User: The target is a flavin reductase from Streptosporangiaceae.

Target sequence: MTSPDAFRTAMSAFASGVTVVTTMDEGGKPYGFTATSFCSVSLSPPLLLVCLAQSARCYPVFASCGRFAVSMLRDGQDEVALRFADTRADKFGAGVATQTPAGLPIVDSALCGIECSIQDRYDAGDHMLLLGRVDWVHFHSGDPLIYFNRAFHRLGSVRS

Starting minibinder: MSGEQRRQAARLTRWAKARVAENGLEWLVAATFDDEGRWVIYLGDANDPHGTAESLTADTLAEIRRALLRWARRQKRIEEAARQ

Here is the predicted structure of the unmutated complex.
Amino acid sequence: MTSPDAFRTAMSAFASGVTVVTTMDEGGKPYGFTATSFCSVSLSPPLLLVCLAQSARCYPVFASCGRFAVSMLRDGQDEVALRFADTRADKFGAGVATQTPAGLPIVDSALCGIECSIQDRYDAGDHMLLLGRVDWVHFHSGDPLIYFNRAFHRLGSVRS
Amino acid sequence: MSGEQRRQAARLTRWAKARVAENGLEWLVAATFDDEGRWVIYLGDANDPHGTAESLTADTLAEIRRALLRWARRQKRIEEAARQ
């Protein structure tokens, strides 16, 4: 079987954007986590997925929520990425979030904001996959925050 | 966050990244301020892309810099022991 270190090394070779995934509990308290395990799934219907560790403190909220939002982070939002990865932090302080049309928290000035309703959830090893049906999108101009080879990067020049 | 705070945070981030690298550590680093105006450094283990981050908080620049140095020395010992 592949060692955990070999697996993590291999996965870090796949360059990705960085997302923050957010929701609220029934009382309106916001929750969120940072994810690089994001992908487009379907155009018709419009579906995406994100993955959440079952050990995450926010796991119970995401296991029962009906909706969630995704913020694709822009270049320069490294602090936001790390803030939503910190288990202890008050993630939603300092004006970091604004709201979707349905009132979910979403990262202010992210490259792209997306609101989803839950289509399905799947347990997969030590993670849960959240399959979301996209209900709303909002775009800003700019360049993405990139994660590759264990580091944050900005896009380079277009190659010919 | 104010423009001055943004510049201060950028300087601390560069300083902290250098200290982390000098200790042979592969950690993601970003500094900022919290709602109460305290200095914060977030530290993410670059070898665990799905892992959690740690944070350091202090009231002054001198204090947060000392906290970062203490963290880096401790983390270096932990990682060296794990390789033994």

All structures and binding changes discussed here are computed predictions, not laboratory measurements.

Does the binder bind the target better with alanine 30 to proline?

Advisor: No, it is predicted to bind worse. The binder's Ala30 sits in the first strand, against the target's Asp78 and Glu79. With proline, no reliable complex emerges, perhaps because its ring distorts the strand.

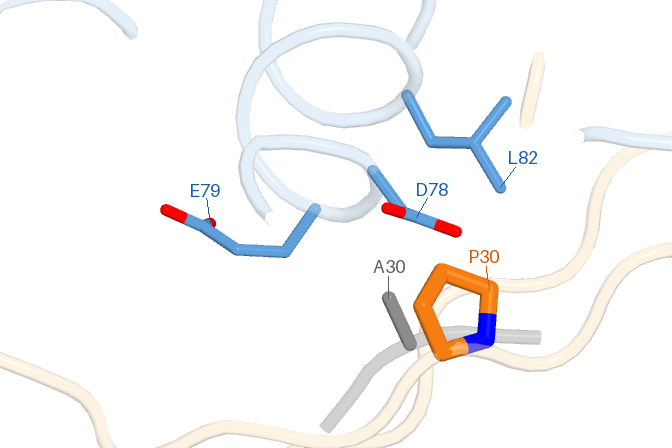
Alanine 30 to proline near the target's Asp78, Glu79 and Leu82, with the old side chain gray, the new one orange and target residues blue. The close-ups each come from a single predicted structure, whose polar contacts are dashed; the text follows the consensus of the predictions, so the two can differ.

User: Do glutamate 26 to serine, alanine 30 to lysine and alanine 53 to serine together make it stickier?

Advisor: No, it is predicted to be less sticky. Originally, the binder's Glu26 grazes the target's Arg150, while its loop residue Ala53 rests on the target's Ala85 and Asp86. The variant's placement is uncertain, and no single mutation can be blamed.

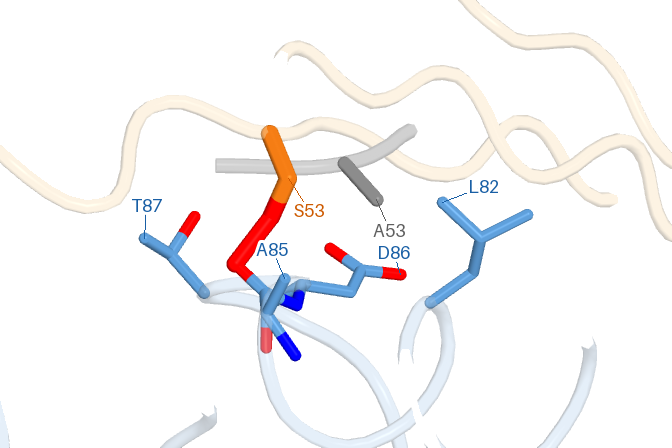
Alanine 53 to serine near the target's Ala85, Asp86 and Thr87.

User: Would tyrosine 42 to glutamine make the binder better?

Advisor: Probably not; the prediction looks worse. From the binder's second strand, Tyr42 covers the target's Leu82, Arg83 and Asp86. Glutamine leaves the docking unresolved, suggesting that this patch needs the broad ring.

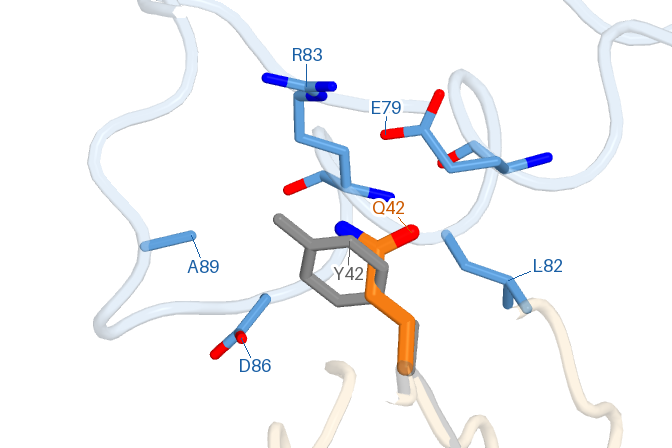
Tyrosine 42 to glutamine, overlaid on the earlier pose, near the target's Leu82, Arg83 and Asp86.

User: Does it bind better with serine 55 to glutamate?

Advisor: No, computed binding is worse. Ser55, in the binder's third strand, hydrogen-bonds to the target's Asp86 and Arg88. Glutamate gives no dependable arrangement, and its charge may repel Asp86.

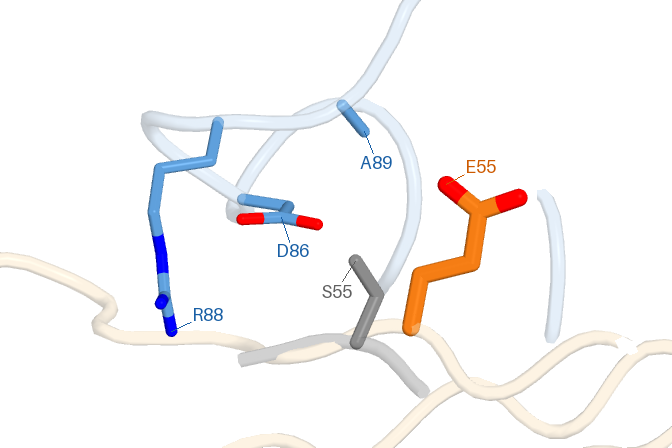
Serine 55 to glutamate near the target's Asp86, Arg88 and Ala89.

User: Do leucine 28 to phenylalanine, alanine 53 to glycine and glutamate 54 to aspartate make it stickier?

Advisor: No, it is modelled as less sticky. The binder's Leu28, in the first strand, nestles against the target's hydrophobic Leu82, Ala151 and Phe152, while its Glu54 brushes the target's Asp86. The variant cannot be placed reliably. Crowding at 28 or a floppier loop at 53 could contribute, but the effects are inseparable.

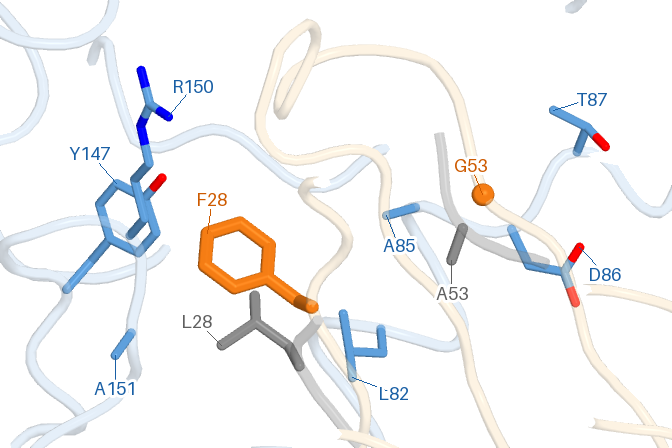
Leucine 28 to phenylalanine and alanine 53 to glycine near the target's Leu82, Ala85, Asp86 and Ala151.

User: Would alanine 67 to leucine improve it?

Advisor: Probably not; the prediction looks unchanged. Neither side chain keeps contact with the target from the binder's second helix. Elsewhere, the binder's Glu26 gains a salt bridge to the target's Arg150, and its Pro49 leaves the target's Tyr147.

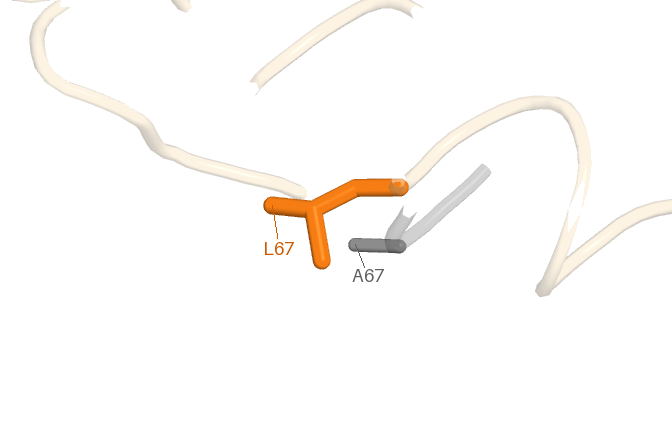
Alanine 67 to leucine, with no target residue close enough to draw.

User: Does it bind better with serine 55 to lysine?

Advisor: No, predicted binding is worse, and the pose becomes uncertain. Since both charges fare poorly, these long, flexible side chains may simply be unable to replace serine's hydrogen bonds to the target's Asp86 and Arg88.

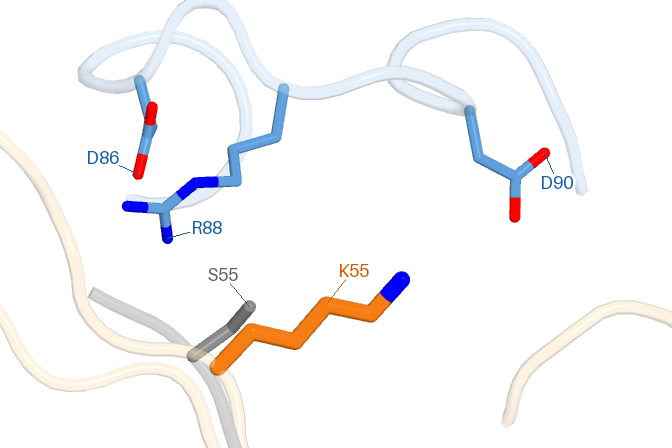
Serine 55 to lysine near the target's Asp86, Arg88 and Asp90.

User: Does alanine 30 to histidine make it stickier?

Advisor: No, it is expected to be less sticky. No convincing complex forms, probably because a ring cannot fit where alanine's methyl meets the target's Asp78 and Glu79.

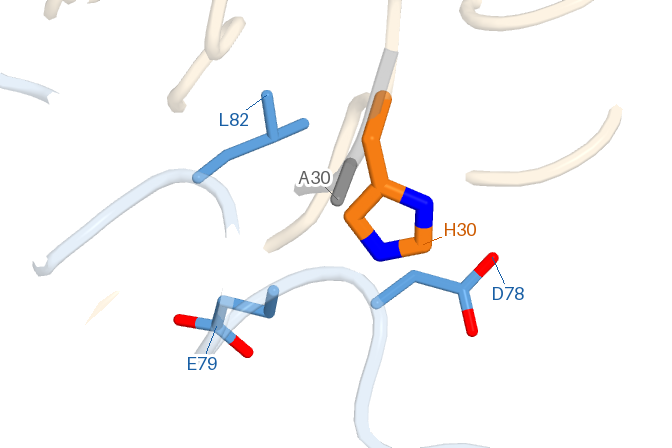
Alanine 30 to histidine near the target's Asp78, Glu79 and Leu82.

User: Would glutamate 26 to leucine, aspartate 35 to threonine and alanine 53 to glutamate make it better?

Advisor: Probably not; the prediction looks worse, with no settled pose. The binder's loop residue Asp35 lies unfavorably near the target's Asp90, but also touches the target's Gly93 and hydrogen-bonds to its Ala94 backbone. Losing that bond, or bringing glutamate near the target's Asp86, might hurt, though neither is tested alone.

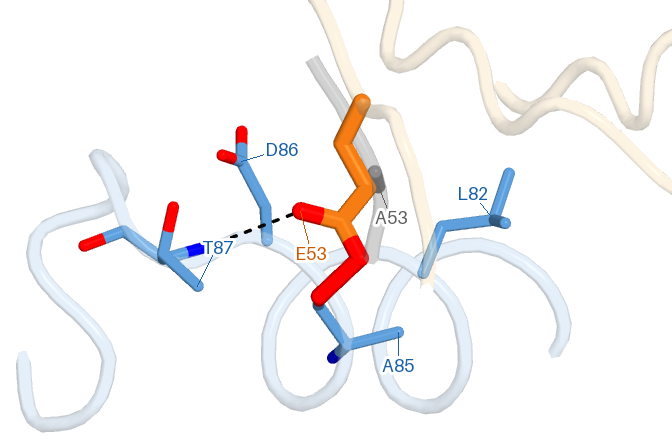
Alanine 53 to glutamate near the target's Ala85, Asp86 and Thr87.

User: Does it bind better with histidine 50 to glutamate?

Advisor: Yes, it is predicted to bind far better, and becomes the running best. In the binder's loop, His50 only skims the target's Thr36, Ser37 and His127. Glu50 lies against the target's Thr34 and Ala35, hydrogen-bonding to Thr36 and to the backbone of Thr36 and Ser37. Carboxylates accept such bonds well, which apparently outweighs the binder's Thr52 leaving the target's Thr87 and its Ala53 losing a backbone bond to the target's Ala85.

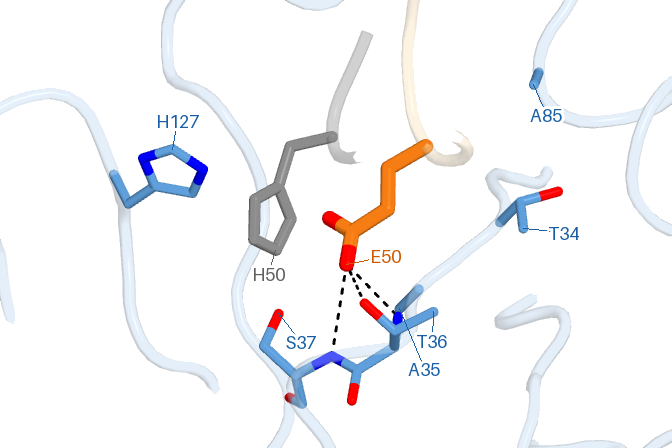
Histidine 50 to glutamate near the target's Thr34, Ala35, Thr36 and Ser37.

User: Does glutamate 54 to serine make that design stickier?

Advisor: No, it is computed to be less sticky. Glu54, in the binder's third strand, grazes the target's Asp86 and Arg88; serine grazes only Asp86. The binder's Asp35 also leaves the target's Gly93. Lost attraction to Arg88 is possible, but such faint contacts explain little.

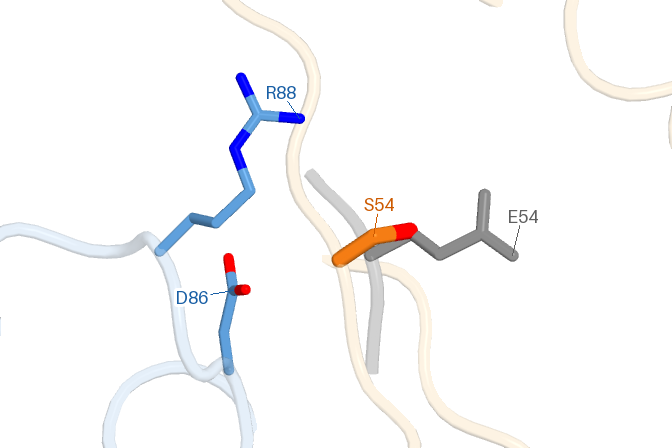
Glutamate 54 to serine near the target's Asp86 and Arg88.

User: Would alanine 30 to glycine make it better?

Advisor: Probably not; the prediction looks worse. Glycine keeps only glancing contact with the target's Asp78, Glu79 and Leu82. The binder gains a salt bridge from Lys17 to the target's Asp78 and restores Ala53's backbone bond, but these apparently cannot replace the methyl's snug fit.

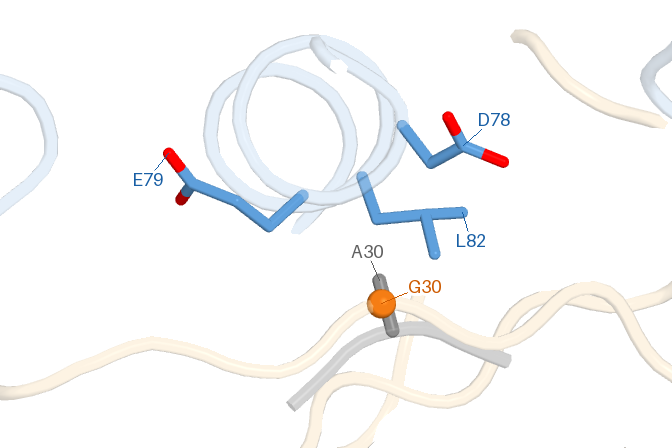
Alanine 30 to glycine near the target's Asp78, Glu79 and Leu82.

User: Does it bind better with proline 49 to phenylalanine?

Advisor: Yes, predicted binding is better, making this the running best, with Glu50 retained. The binder's Pro49 meets only the target's Tyr147, whereas Phe49 also reaches its Thr34, Thr36, Leu82 and Phe152. The ring seems to fill a largely hydrophobic pocket, although the binder's Glu50 gives up contact with Thr34.

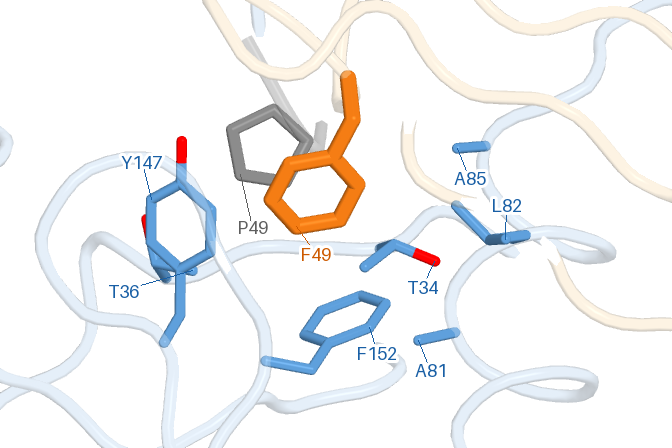
Proline 49 to phenylalanine near the target's Thr34, Thr36, Leu82, Tyr147 and Phe152.

User: With Phe49 in place, does glutamate 54 to serine make it stickier?

Advisor: No, it is again predicted to be less sticky. Here glutamate brushes the target's Asp86, and serine brushes both Asp86 and Arg88, so the contacts do not account for the drop.

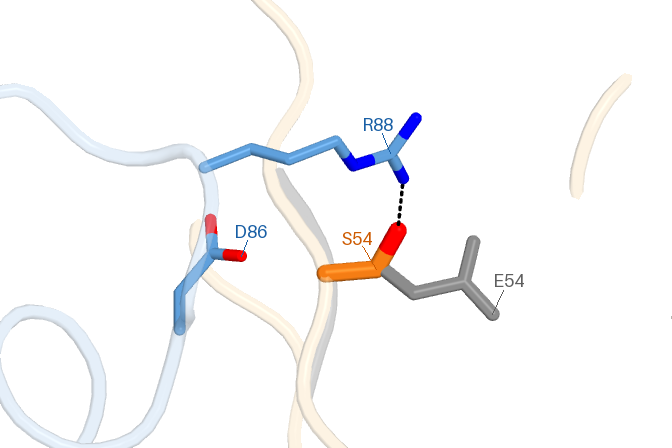
Glutamate 54 to serine beside the target's Asp86 and Arg88.

User: Would phenylalanine 49 to tryptophan make it better?

Advisor: Probably not; the prediction looks worse. Tryptophan adds contact with the target's Ala81 and Ala85 and a hydrogen bond to its Tyr147, but leaves its Thr36. The binder's Ala53 regains its backbone bond, while its Asn47 stops resting on the target's Arg150. The larger ring may displace the loop, so extra contacts need not mean a better fit.

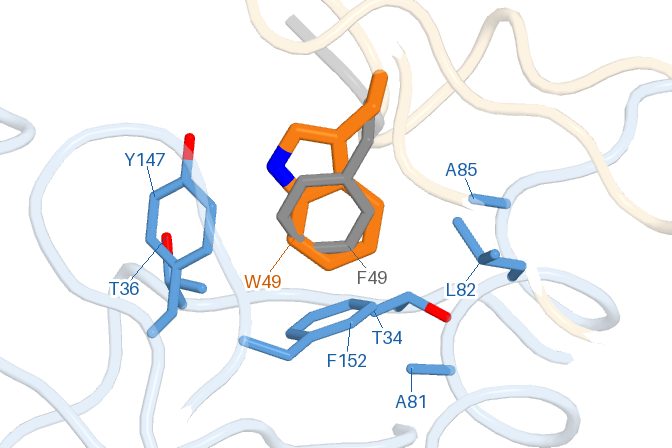
Phenylalanine 49 to tryptophan near the target's Thr36, Ala81, Ala85 and Tyr147.

User: Does it bind better with alanine 58 to arginine?

Advisor: No, modelled binding is about the same. Neither side chain forms a lasting target contact from this spot in the binder's third strand.

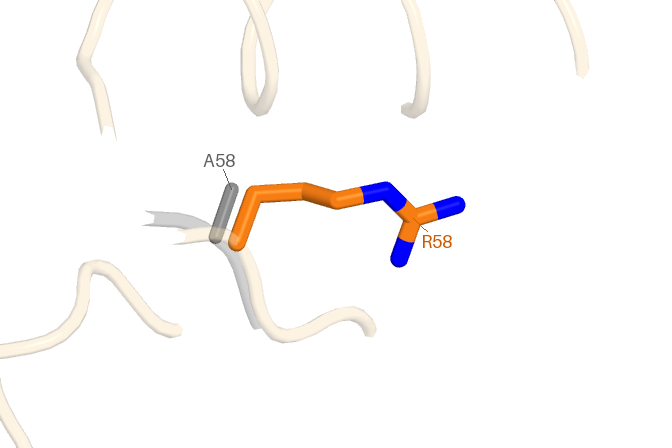
Alanine 58 to arginine, with no target residue close enough to draw.

User: Does alanine 30 to aspartate make it stickier?

Advisor: No, it is predicted to be far less sticky, with no trustworthy pose. Aspartate probably brings both crowding and charge repulsion to the target's Asp78 and Glu79, where alanine fits closely.

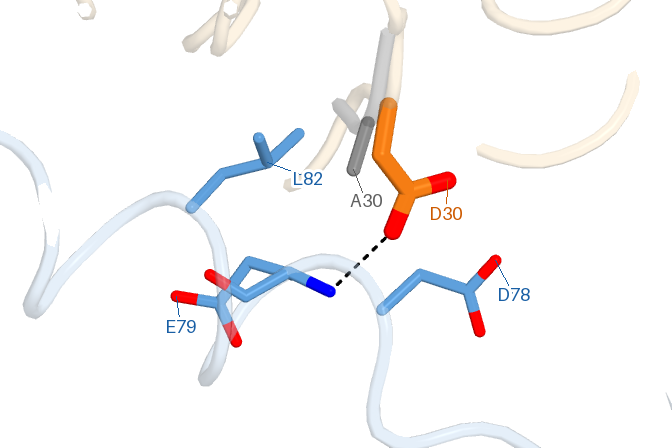
Alanine 30 to aspartate near the target's Asp78, Glu79 and Leu82.

User: Would tryptophan 27 to tyrosine, asparagine 47 to arginine and serine 55 to histidine make it better?

Advisor: Probably, yes; the prediction improves, and all three join the running best. The binder's position 27 stays off the interface. Its Arg47 still leans on the target's Arg150, without asparagine's hydrogen bond. Its His55 keeps serine's bonds to the target's Asp86 and adds contact with the target's Arg88 and Ala89, plausibly because this ring can both hydrogen-bond and offer a flat face.

The binder's Gly51 and Thr52 gain backbone bonds to the target's Ala85, and its Tyr42 gains contact with Asp86. Meanwhile, the binder's Asp35, Phe49 and Glu50 lose close contact with the target's Gly93, Leu82 and Thr36, respectively, though Glu50 still hydrogen-bonds there. No single mutation can take the credit.

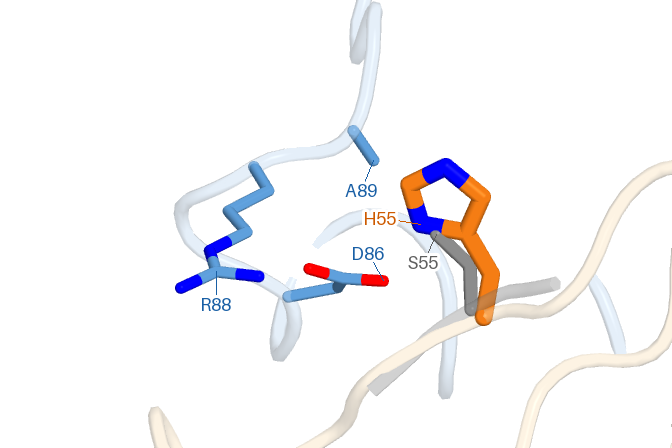
Serine 55 to histidine near the target's Asp86, Arg88 and Ala89.

User: Which design is best overall?

Advisor: The one carrying Tyr27, Arg47, Phe49, Glu50 and His55. It is predicted to bind far better than the start, with a confidently modelled interface.

Final sequence: MSGEQRRQAARLTRWAKARVAENGLEYLVAATFDDEGRWVIYLGDARDFEGTAEHLTADTLAEIRRALLRWARRQKRIEEAARQ

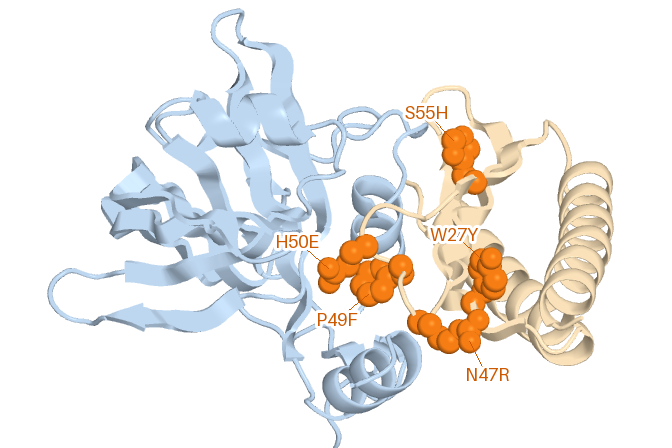
The final complex, with the target pale blue, the binder pale orange and side chains differing from the start as orange spheres.

User: What does this target want from a binder?

Advisor: The predictions favor a binder loop with glutamate at 50, hydrogen-bonding around the target's Thr36, and phenylalanine at 49, against the target's Tyr147 and Phe152. Binder residues 51 to 53 hold the target's Ala85 through their backbone.

On the binder's strands, they favor alanine at 30 against the target's Asp78 and Glu79, tyrosine at 42 over its Leu82 and Arg83, and serine or histidine at 55 bonding to its Asp86. The binder's Leu28 supplies hydrophobic contact, and its Glu26 and Asp48 form salt bridges with the target's Arg150 and Arg8, though none of these is tested alone.

The predictions argue against enlarging, shrinking or charging binder position 30, and against glutamine at 42, tryptophan at 49, serine at 54, and glutamate or lysine at 55. The mutations at 58 and 67, away from the interface, bring no predicted gain.